The target is an ACB domain-containing protein from a viral metagenome, with this sequence: MSTDINVIFNQAANDASKLVGKVNDDALLQVYGLYKQATVGDNNTEKPSFFNFKASKKWEAWDSLKGMSKLLAQGQYIKVIKDLIAKNNL

The starting binder is an antibody Fv: VH: EVQLVESGGALVQPGRSLRLSCAASGFTIDGVVMHWVRQAPGKGLEWVSGINMILGKTGYADSVKGRFTISRDNAKNSLYLQVNSLRAEDTALYYCVKDQSSYSSIFTKEEYNYYWGQGTLVTVSS VL: DIVMTQFPLSLPVTPGEPASISCRSSQSLLNSDGDNSLDWYLQKPGQSPQLLIYLVSNLESGVPDRFSGSGSGTDFTLKISRVEAEDVGVYYCMQLFKLLTFGQGTRLEIK

A model of the two together, with the target as the first chain:
């Protein structure tokens, strides 16, 4: 089995699609924010309109992680995905 | 079934005020985004105001800012638009609009469910 | 505010022919989640507006597949592959990136 964190991260990202419809939105927002922090880094984008509910919530989930390194975000993403899959027998 | 019923439109003189109401049923307004959109006779759609009920944040088009106030009464499940200092150019059919938030999932690309009322007519004439 | 500009404003079409409506925004509508916050509405004569297409290219339930949407950033297009009599009305693009604004509308008529 590969020990490359990038391979493990990509496997977790593929598994994340299994969570949609199976876990609550707070968990999915955490997963989304960690994914963006891990792949892009700090959020430097314009905040969407507060009328755009879905985009605004996603943006906030990512923005709350500003300052977290990409490597740390990858590790936390992997852990959160594995924990959610295990808790929901997926 | 989602229903939106607007009321309060009238024929009024310039400079007068009205309160427009929108009674909502089939959902609770306290968790959604709602808007007022108007359409002058023979003209296009113009967004007037919106409110995010979760955050309590409001927005206004420049043409009405300072004159119109959007508000709600959660106990009556109703949306309001106080329209002050009315001008001839405010003559329009005013629609109450429920935005997409009736779907609970942020991460599904499900159909957006916009619901429009039938409108209440405001006529400003001297 | 974001200005939405539609072309053409009037579109007479022979039944069975294709139609295309353009919408340009004064700034990008691309959100950080990769979606563009642009919707298309149709207002048929004497009716309230109805949603046709959301997030550029997703058809609302019950909308025929002869309708399609495309574009990104500032330039968006609604297409009808074969116009039918029931398609008559005014088409609006609408942005939800920053507050809300509609285009001026495109009146589609059968000639």
């Amino acid at each position: 089995m590969s020990t490359d964190i990038n391979v493990i991260f990509n496997q977790a990202a593929n598994d994340a699609s299994k969570l949609v419809g199976k876990v609550n939105d707070d968990a999915l927002l955490q997963v989304y924010g960690l994914y963006k922090q891990a792949t892009v880094g700090d959020n430097n984008t314009e905040k969407p309109s507060f009328f755009n509910f879905k985009a605004s919530k996603k943006w906030e989930a990512w923005d709350s992680l500003k300052g977290m390194s990409k490597l740390l975000a990858q590790g936390q993403y992997i852990k959160v995905i594995k924990d959610l899959i295990a808790k929901n027998n997926l | 079934e989602v229903q939106l019923v607007e009321s309060g439109g009238a024929l009024v003189q310039p400079g007068r005020s009205l309160r427009l109401s929108c009674a909502a049923s089939g959902f609770t307004i306290d968790g959604v985004v709602m808007h007022w959109v108007r359409q002058a006779p023979g003209k296009g759609l113009e967004w007037v105001s919106g409110i995010n009920m979760i955050l309590g944040k409001t927005g206004y088009a420049d043409s009405v800012k300072g004159r119109f106030t959007i508000s709600r009464d959660n106990a009556k499940n109703s949306l309001y638009l106080q329209v002050n200092s009315l001008r001839a150019e405010d003559t329009a059919l005013y629609y109450c609009v429920k935005d997409q938030s009736s779907y609970s999932s942020i991460f599904t690309k499900e159909e957006y469910n916009y619901y429009w009322g039938q409108g209440t007519l405001v006529t400003v004439s001297s | 505010d974001i200005v939405m500009t539609q072309f053409p404003l009037s579109l007479p079409v022979t039944p069975g022919e294709p139609a295309s409506i353009s919408c340009r925004s004064s700034q990008s509508l691309l959100n950080s989640d990769g979606d563009n916050s642009l919707d298309w509405y149709l207002q048929k004569p004497g009716q309230s507006p109805q949603l046709l297409i959301y997030l550029v290219s997703n058809l609302e339930s019950g909308v025929p597949d002869r309708f399609s949407g495309s574009g990104s950033g500032t330039d968006f297009t609604l297409k009808i592959s074969r116009v039918e009599a029931e398609d008559v009305g005014v088409y609006y693009c609408m942005q939800l990136f920053k507050l809300l604004t509609f285009g001026q509308g495109t009146r589609l008529e059968i000639k």

H: and L: mark the binder's heavy and light chains, each numbered sequentially, and residues without a prefix are the target's. Every structure and binding outcome here comes from computation, not experiment.

The site has two parts. A loop from T45 to N52 presents F50 and F51, with F53 just beyond it. Neighbouring helices offer hydrophobic L28 and L29, aromatic Y32, W59 and W62, acidic D25 and several lysines. At the start, H:V33, H:H35, H:W47 and L:L99 surround F51, while H:I106 and H:F107 of CDR-H3 lie against the helices and L:D33 pairs with K58. Each step makes swaps in the working design, the best so far, and is compared with it.

Could you estimate whether H:G50R with H:Y112F strengthens, weakens or preserves binding?

Result: Weakens it greatly, by this estimate, and the working design stays. H:G50 in CDR-H2 only grazes F51, as H:Y112 in CDR-H3 does K54. The variant cannot be placed reliably on the target. Arginine may crowd the space around F51, though the swaps are not tested separately.

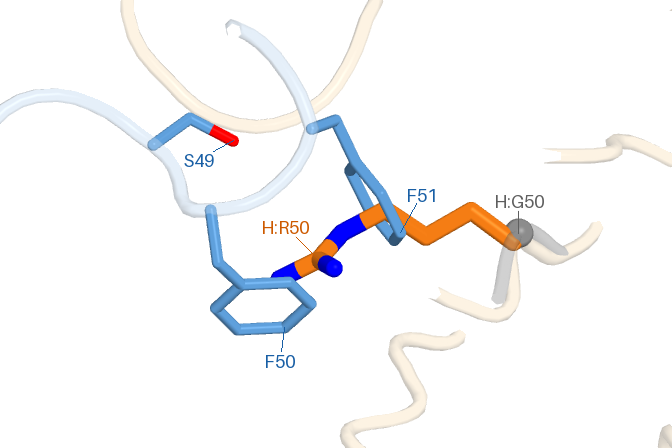
H:G50R overlaid on the earlier pose near S49, F50 and F51, with the old side chain gray, the new one orange and target residues blue. Dashes in these pictures mark polar contacts in a single prediction; only those that persist from model to model count as bonds in the text.

Claim: the variant with L:N31D and L:L96P binds about as well as the working design. True or false?

Result: False; it is predicted to bind better, and both swaps are kept. Yet both positions lose contact: L:D31 in CDR-L1 gives up light touches on P48, N52 and A55, and L:P96 in CDR-L3 merely brushes N52, where leucine packed. The gain may be indirect, since H:Q100 now hydrogen-bonds to N52 and the F53 backbone, although the bonds from L:S37 to N52 and H:T108 to K54 disappear.

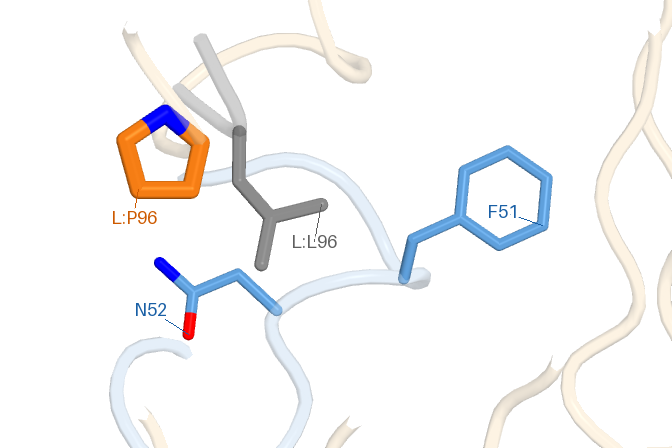
L:L96P beside F51 and N52.

True or false: H:S101I with L:F97L would boost affinity.

Result: False; predicted affinity drops sharply, and neither is kept. Beforehand, H:S101 in CDR-H3 skims F53 and K54, while L:F97 in CDR-L3 rests on P48 and shares a backbone hydrogen bond with S49. No dependable binding arrangement emerges afterwards. Losing an aromatic ring against proline is one possible cause.

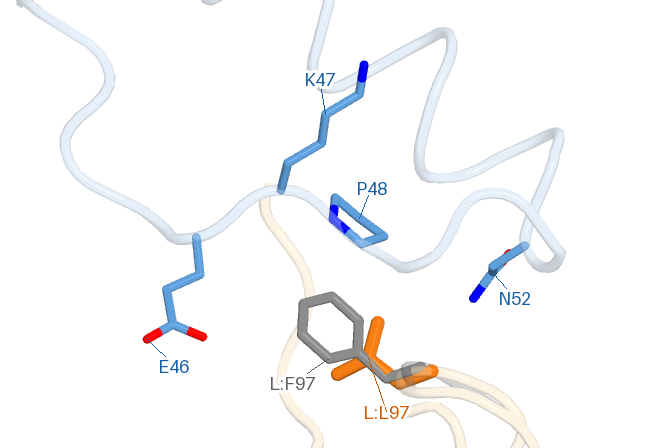
L:F97L with E46, K47, P48 and N52.

Does H:F107I with L:L99I favour binding or disfavour it?

Result: Disfavours it, in the prediction, so the pair is dropped. H:F107 spans L28, L29, Y32 and K58, whereas isoleucine reaches only L28, and H:S105 loses its hydrogen bond to D25. L:I99 still meets F51 as leucine did, so the missing ring is the likelier problem.

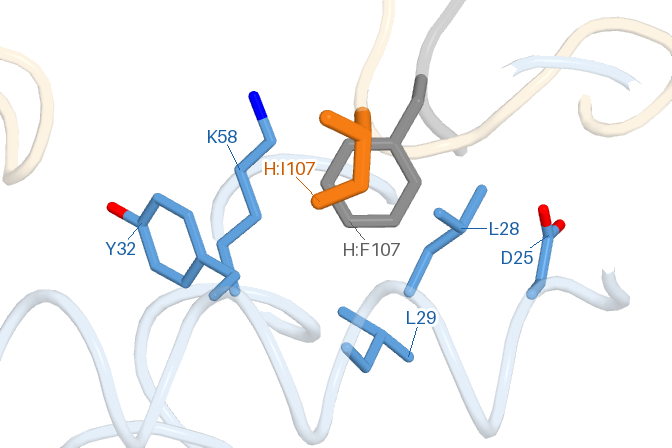
H:F107I among D25, L28, L29, Y32 and K58.

Do H:S101Q and L:S32L leave the binder binding better or worse than the working design?

Result: Much worse, as modelled, and both are discarded. H:Q101 bonds to the backbone of F53 and K54, but its neighbour H:Q100 loses its bonds to N52 and F53. In CDR-L1, L:L32 adds packing against K58 and W59 while forfeiting serine's hydrogen bond to Y32. The new contacts apparently do not repay those they displace.

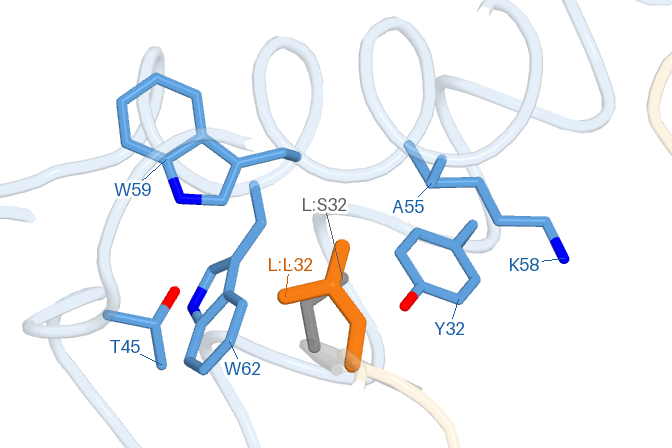
L:S32L with Y32, K58, W59 and W62.

How should the variant with L:S32D and L:P96H rank against the working design?

Result: Below it in predicted binding, so it is set aside. L:D32 retains contact with K36 and W62 but lacks the bond to Y32. L:H96 touches N52 as faintly as proline does, and H:Q100 again loses its bonds to N52 and F53. Either loss could contribute.

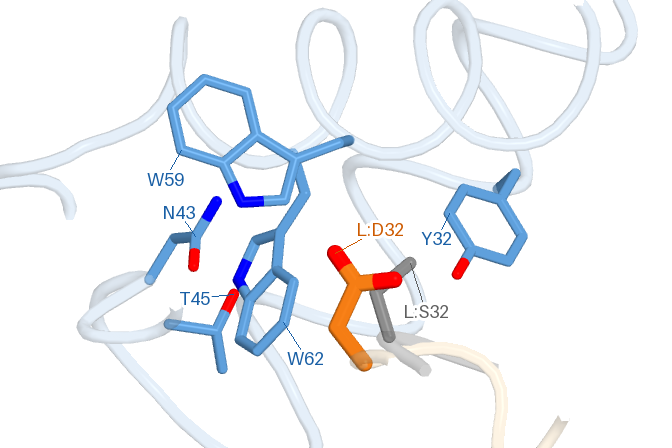
L:S32D near Y32, T45, W59 and W62.

What is your best estimate: does H:G50K with L:L99F strengthen, weaken or preserve binding?

Result: Weakens it severely, by this estimate, and neither swap survives. H:G50 and L:L99 both border F51, and enlarging them leaves no trustworthy model of the complex. The pocket for F51 is plausibly overfilled, and lysine, like arginine earlier, would bring a charge into hydrophobic surroundings.

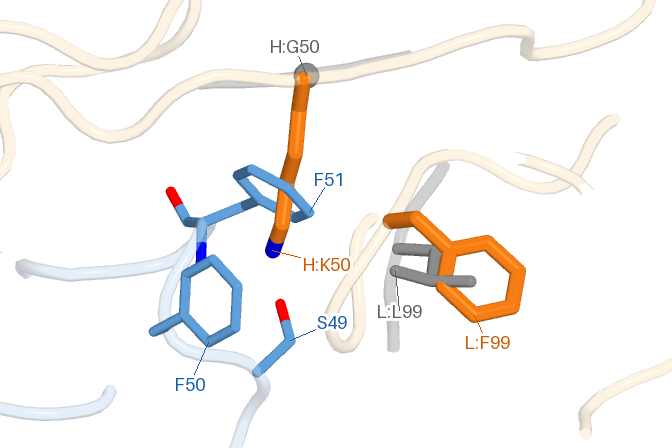
L:L99F and H:G50K overlaid on the earlier pose near S49, F50 and F51.

Claim: H:Q100R with L:S32E leaves binding about unchanged. True or false?

Result: False; the variant is computed to bind far worse and is dropped. H:Q100 packs and hydrogen-bonds along N52, F53 and K54, while arginine scarcely reaches N52, perhaps being too long or too positive beside K54. L:E32 meets A55 and K58 and bonds to Y32 and K36 through its backbone, but leaves W62. New contacts from H:Y103 to F53 and H:T108 to K54 seem not to compensate.

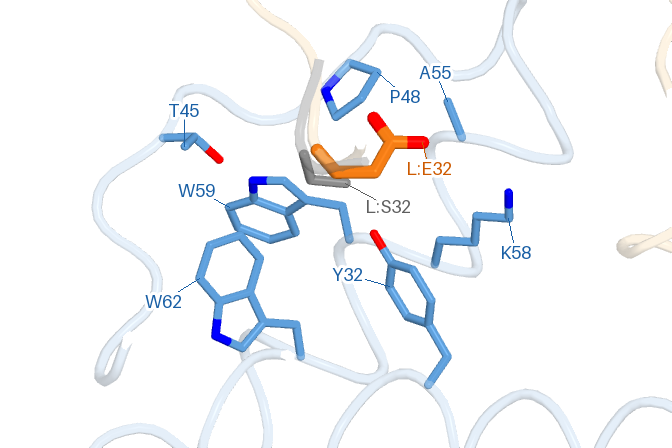
L:S32E with Y32, A55, K58 and W62.

True or false: H:F107M with L:S32D would raise affinity.

Result: False; expected affinity falls steeply, and the working design stands. The swaps remove the ring lying across L28, L29, Y32 and K58 and the serine that bonds to Y32. The variant's placement is too uncertain to read contacts from, but disturbing Y32's partners on both chains may be costly.

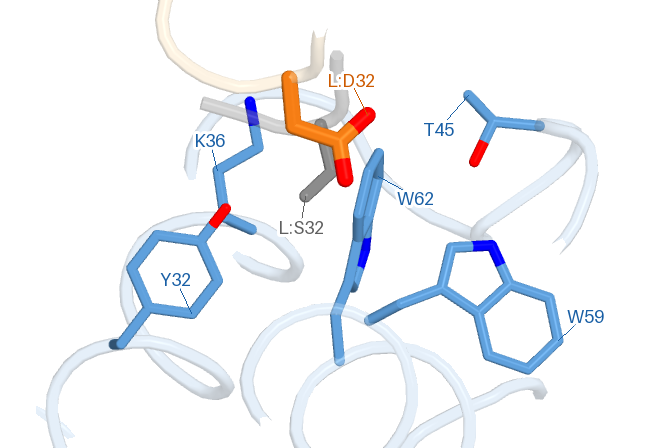
L:S32D near Y32, K36 and W62.

Does H:V33I with H:L55R favour binding or disfavour it?

Result: Strongly disfavours it, as computed, so the pair is rejected. H:V33 in CDR-H1 sits against F51, and H:L55 in CDR-H2 lies at the edge of F50. The variant finds no convincing fit. Arginine near these rings, on a lysine-rich surface, is the more drastic change, but this step alone cannot assign blame.

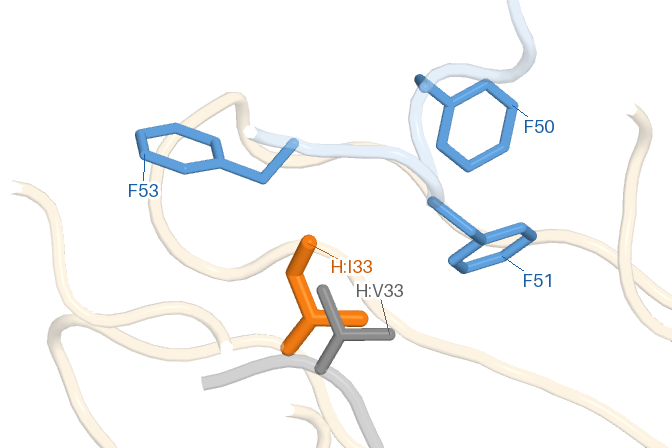
H:V33I beside F50, F51 and F53.

Do L:S32Q and L:P96N leave binding better or worse than in the working design?

Result: Better, by prediction, and both are carried forward. L:Q32 gives up the bond to Y32 but keeps K36 and W62, extends to T45 and W59, and hydrogen-bonds to the A55 backbone. L:N96 settles against N52, which proline hardly touched. Nearby, L:D33 gains a salt bridge to K36 and L:S37 regains its bond to N52, while H:I106 meets F53. Neutral amides may suit these spots by combining reach with polarity.

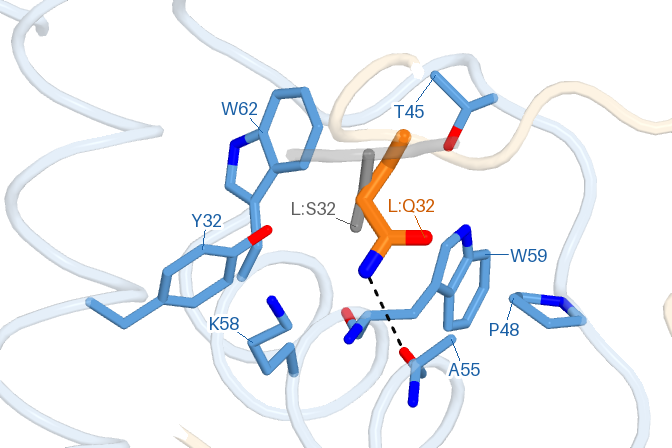
L:S32Q with Y32, T45, A55, W59 and W62.

Where should the variant with H:G50P and L:D33Y rank against the working design?

Result: Far below it in modelled binding, so it goes no further. L:D33 hydrogen-bonds to Y32 and forms salt bridges with K36 and K58, a charge pairing that tyrosine cannot supply. Proline may also distort the backbone beside F51. Without a reliable structure of the variant, both explanations remain open.

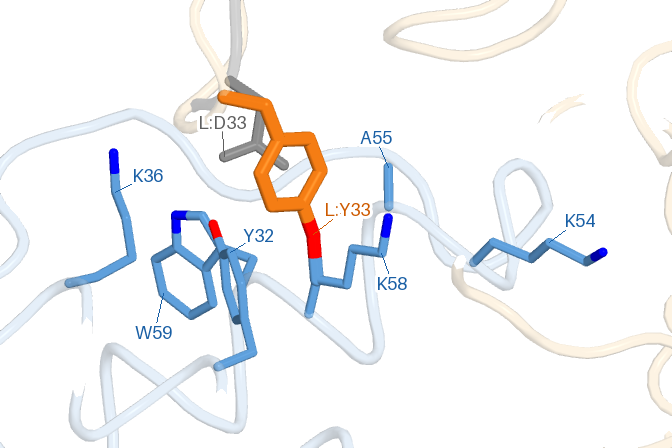
L:D33Y near Y32, K36 and K58.

Would you estimate that H:V33I with H:N52I strengthens, weakens or preserves binding?

Result: Strengthens it, by this estimate, and both join the working design. H:I52 in CDR-H2 trades asparagine's hydrogen bond to the F50 backbone for packing against F50, F51 and F53. H:I33 keeps F51 and adds F53, which H:I106 releases. L:Q32 also gains a bond to Y32, and L:N96 a backbone bond to N52. Covering the rings with hydrophobic side chains seems worth the lost bond, and H:L55R now looks the likelier cause of the earlier setback with H:V33I.

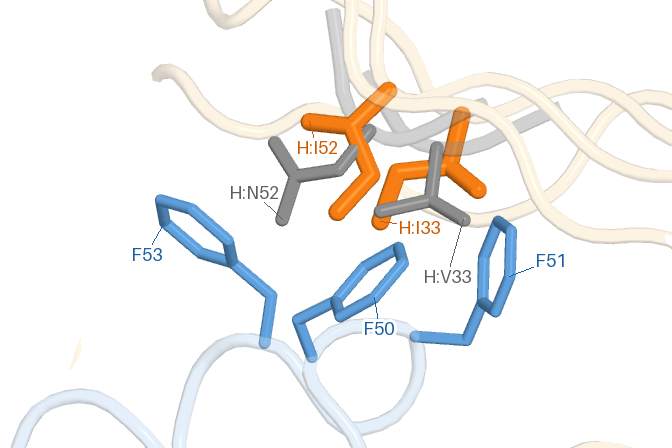
H:N52I and H:V33I with F50, F51 and F53.

Claim: the variant with H:S102T and L:F97Y and the working design bind about equally. True or false?

Result: True, about equally in the prediction, so the working design is unchanged. H:T102 lies against F53 as serine does. L:Y97 preserves the P48 contact and the backbone bond with S49, although it and L:K98 stop packing against E46. These conservative swaps appear to retain what matters.

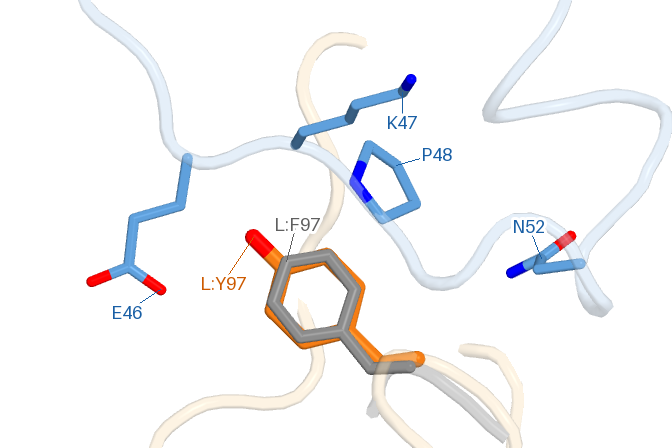
L:F97Y with E46, K47, P48 and N52.

True or false: H:I51S with H:S104R would boost affinity.

Result: False; predicted affinity stays about level, and neither is adopted. Both positions are peripheral before and after, H:51 close to F51 and H:104 close to D25, which may explain their tolerance. Elsewhere, F53 exchanges H:I33 for H:L55 and H:I106, and H:S105 loses its backbone bond to K54.

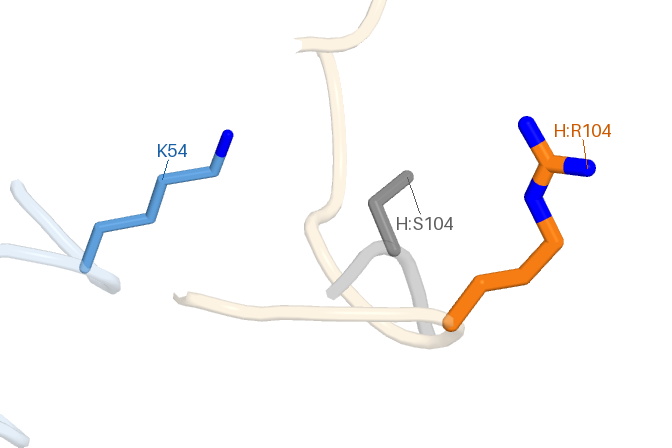
H:S104R with K54.

Does H:S104R with L:Q32S favour binding or disfavour it?

Result: Disfavours it heavily, as modelled, and the pair is dropped. Serine keeps Y32, K36 and W62 but falls short of T45, W59 and the A55 backbone. H:I52 and H:S102 also slip off F53, and H:S105 loses its bond to D25. Since H:R104 remains peripheral and was tolerated in the previous step, losing glutamine is the probable cause.

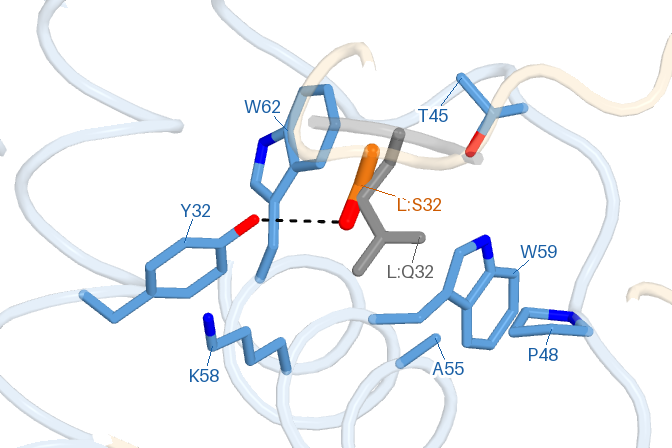
L:Q32S with Y32, T45, A55, W59 and W62.

Is binding better or worse with L:Q32A and L:N96I than in the working design?

Result: Far worse, by prediction, so neither is kept. Alanine retains only the backbone bond to K36 and packing against W62. L:I96 loses asparagine's close contact and backbone bond with N52, and the salt bridge from L:D33 to K36 breaks. This supports the idea that the amides help seat the light chain.

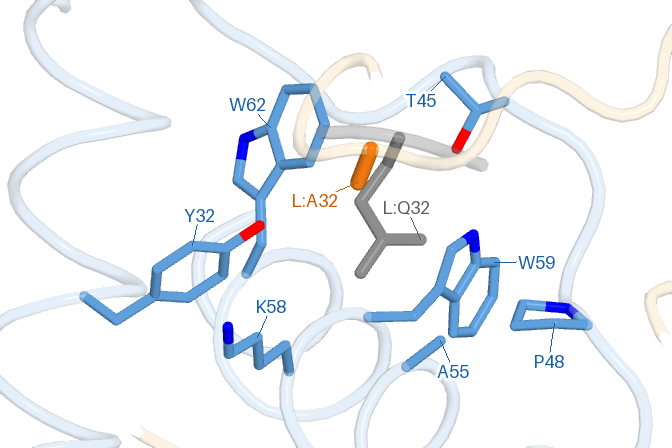
L:Q32A near Y32, T45, A55, W59 and W62.

How should the variant with H:I33D and L:F97W rank against the working design?

Result: Far below it in computed binding, and it is set aside. L:W97 adds contact with K47 and further bonding to S49, but H:D33 lets go of F51 and F53. L:Q32 also loses its bond to Y32, and L:N96 its hold on N52. A carboxylate facing the aromatic cluster probably costs more than tryptophan can offer.

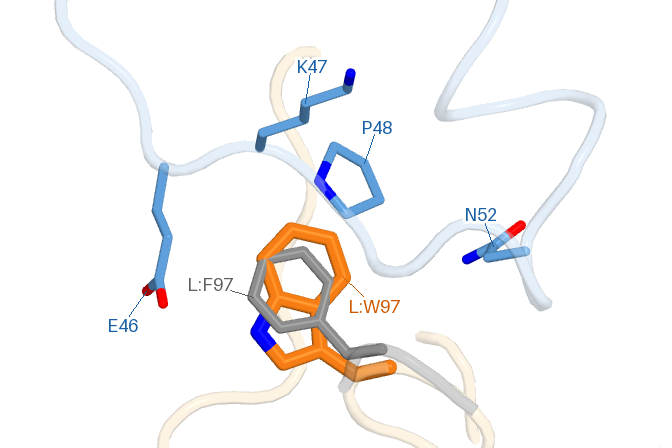
L:F97W with E46, K47, P48 and N52.

The best design overall carries H:V33I, H:N52I, L:N31D, L:S32Q and L:L96N, the last reached by way of proline. It is predicted to bind far better than the start, and its interface is modelled with confidence.

Its sequence is: VH: EVQLVESGGALVQPGRSLRLSCAASGFTIDGVIMHWVRQAPGKGLEWVSGIIMILGKTGYADSVKGRFTISRDNAKNSLYLQVNSLRAEDTALYYCVKDQSSYSSIFTKEEYNYYWGQGTLVTVSS VL: DIVMTQFPLSLPVTPGEPASISCRSSQSLLDQDGDNSLDWYLQKPGQSPQLLIYLVSNLESGVPDRFSGSGSGTDFTLKISRVEAEDVGVYYCMQNFKLLTFGQGTRLEIK

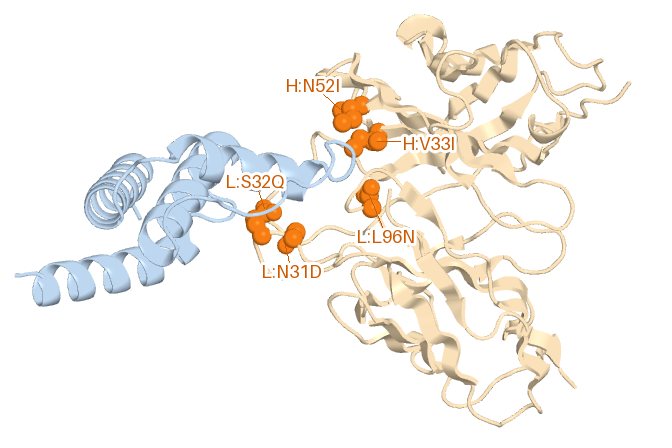
The whole final complex, with the target pale blue, the binder pale orange and side chains that differ from the start as orange spheres.

The predictions favour a hydrophobic cradle for the target's F50, F51 and F53, with isoleucines at H:33 and H:52 supported by H:H35, H:W47, H:I54, L:L99 and L:L100. Glycine at H:50 probably leaves room for F51. Against the helices, they favour H:I106 beside the full aromatic ring of H:F107, which spans L28, L29, Y32 and K58.

On the light chain, the favoured chemistry is more polar: glutamine at L:32 to reach A55 and the tryptophans, aspartate at L:33 to pair with K36 and K58, and asparagine at L:96 against N52. Phenylalanine or tyrosine at L:97 covers P48.

The predictions argue against new charges around the phenylalanine cluster, against replacing H:G50, H:F107 or L:D33, and against short, acidic or purely hydrophobic side chains at L:32. Because the swaps come in pairs, each single-position preference remains an inference.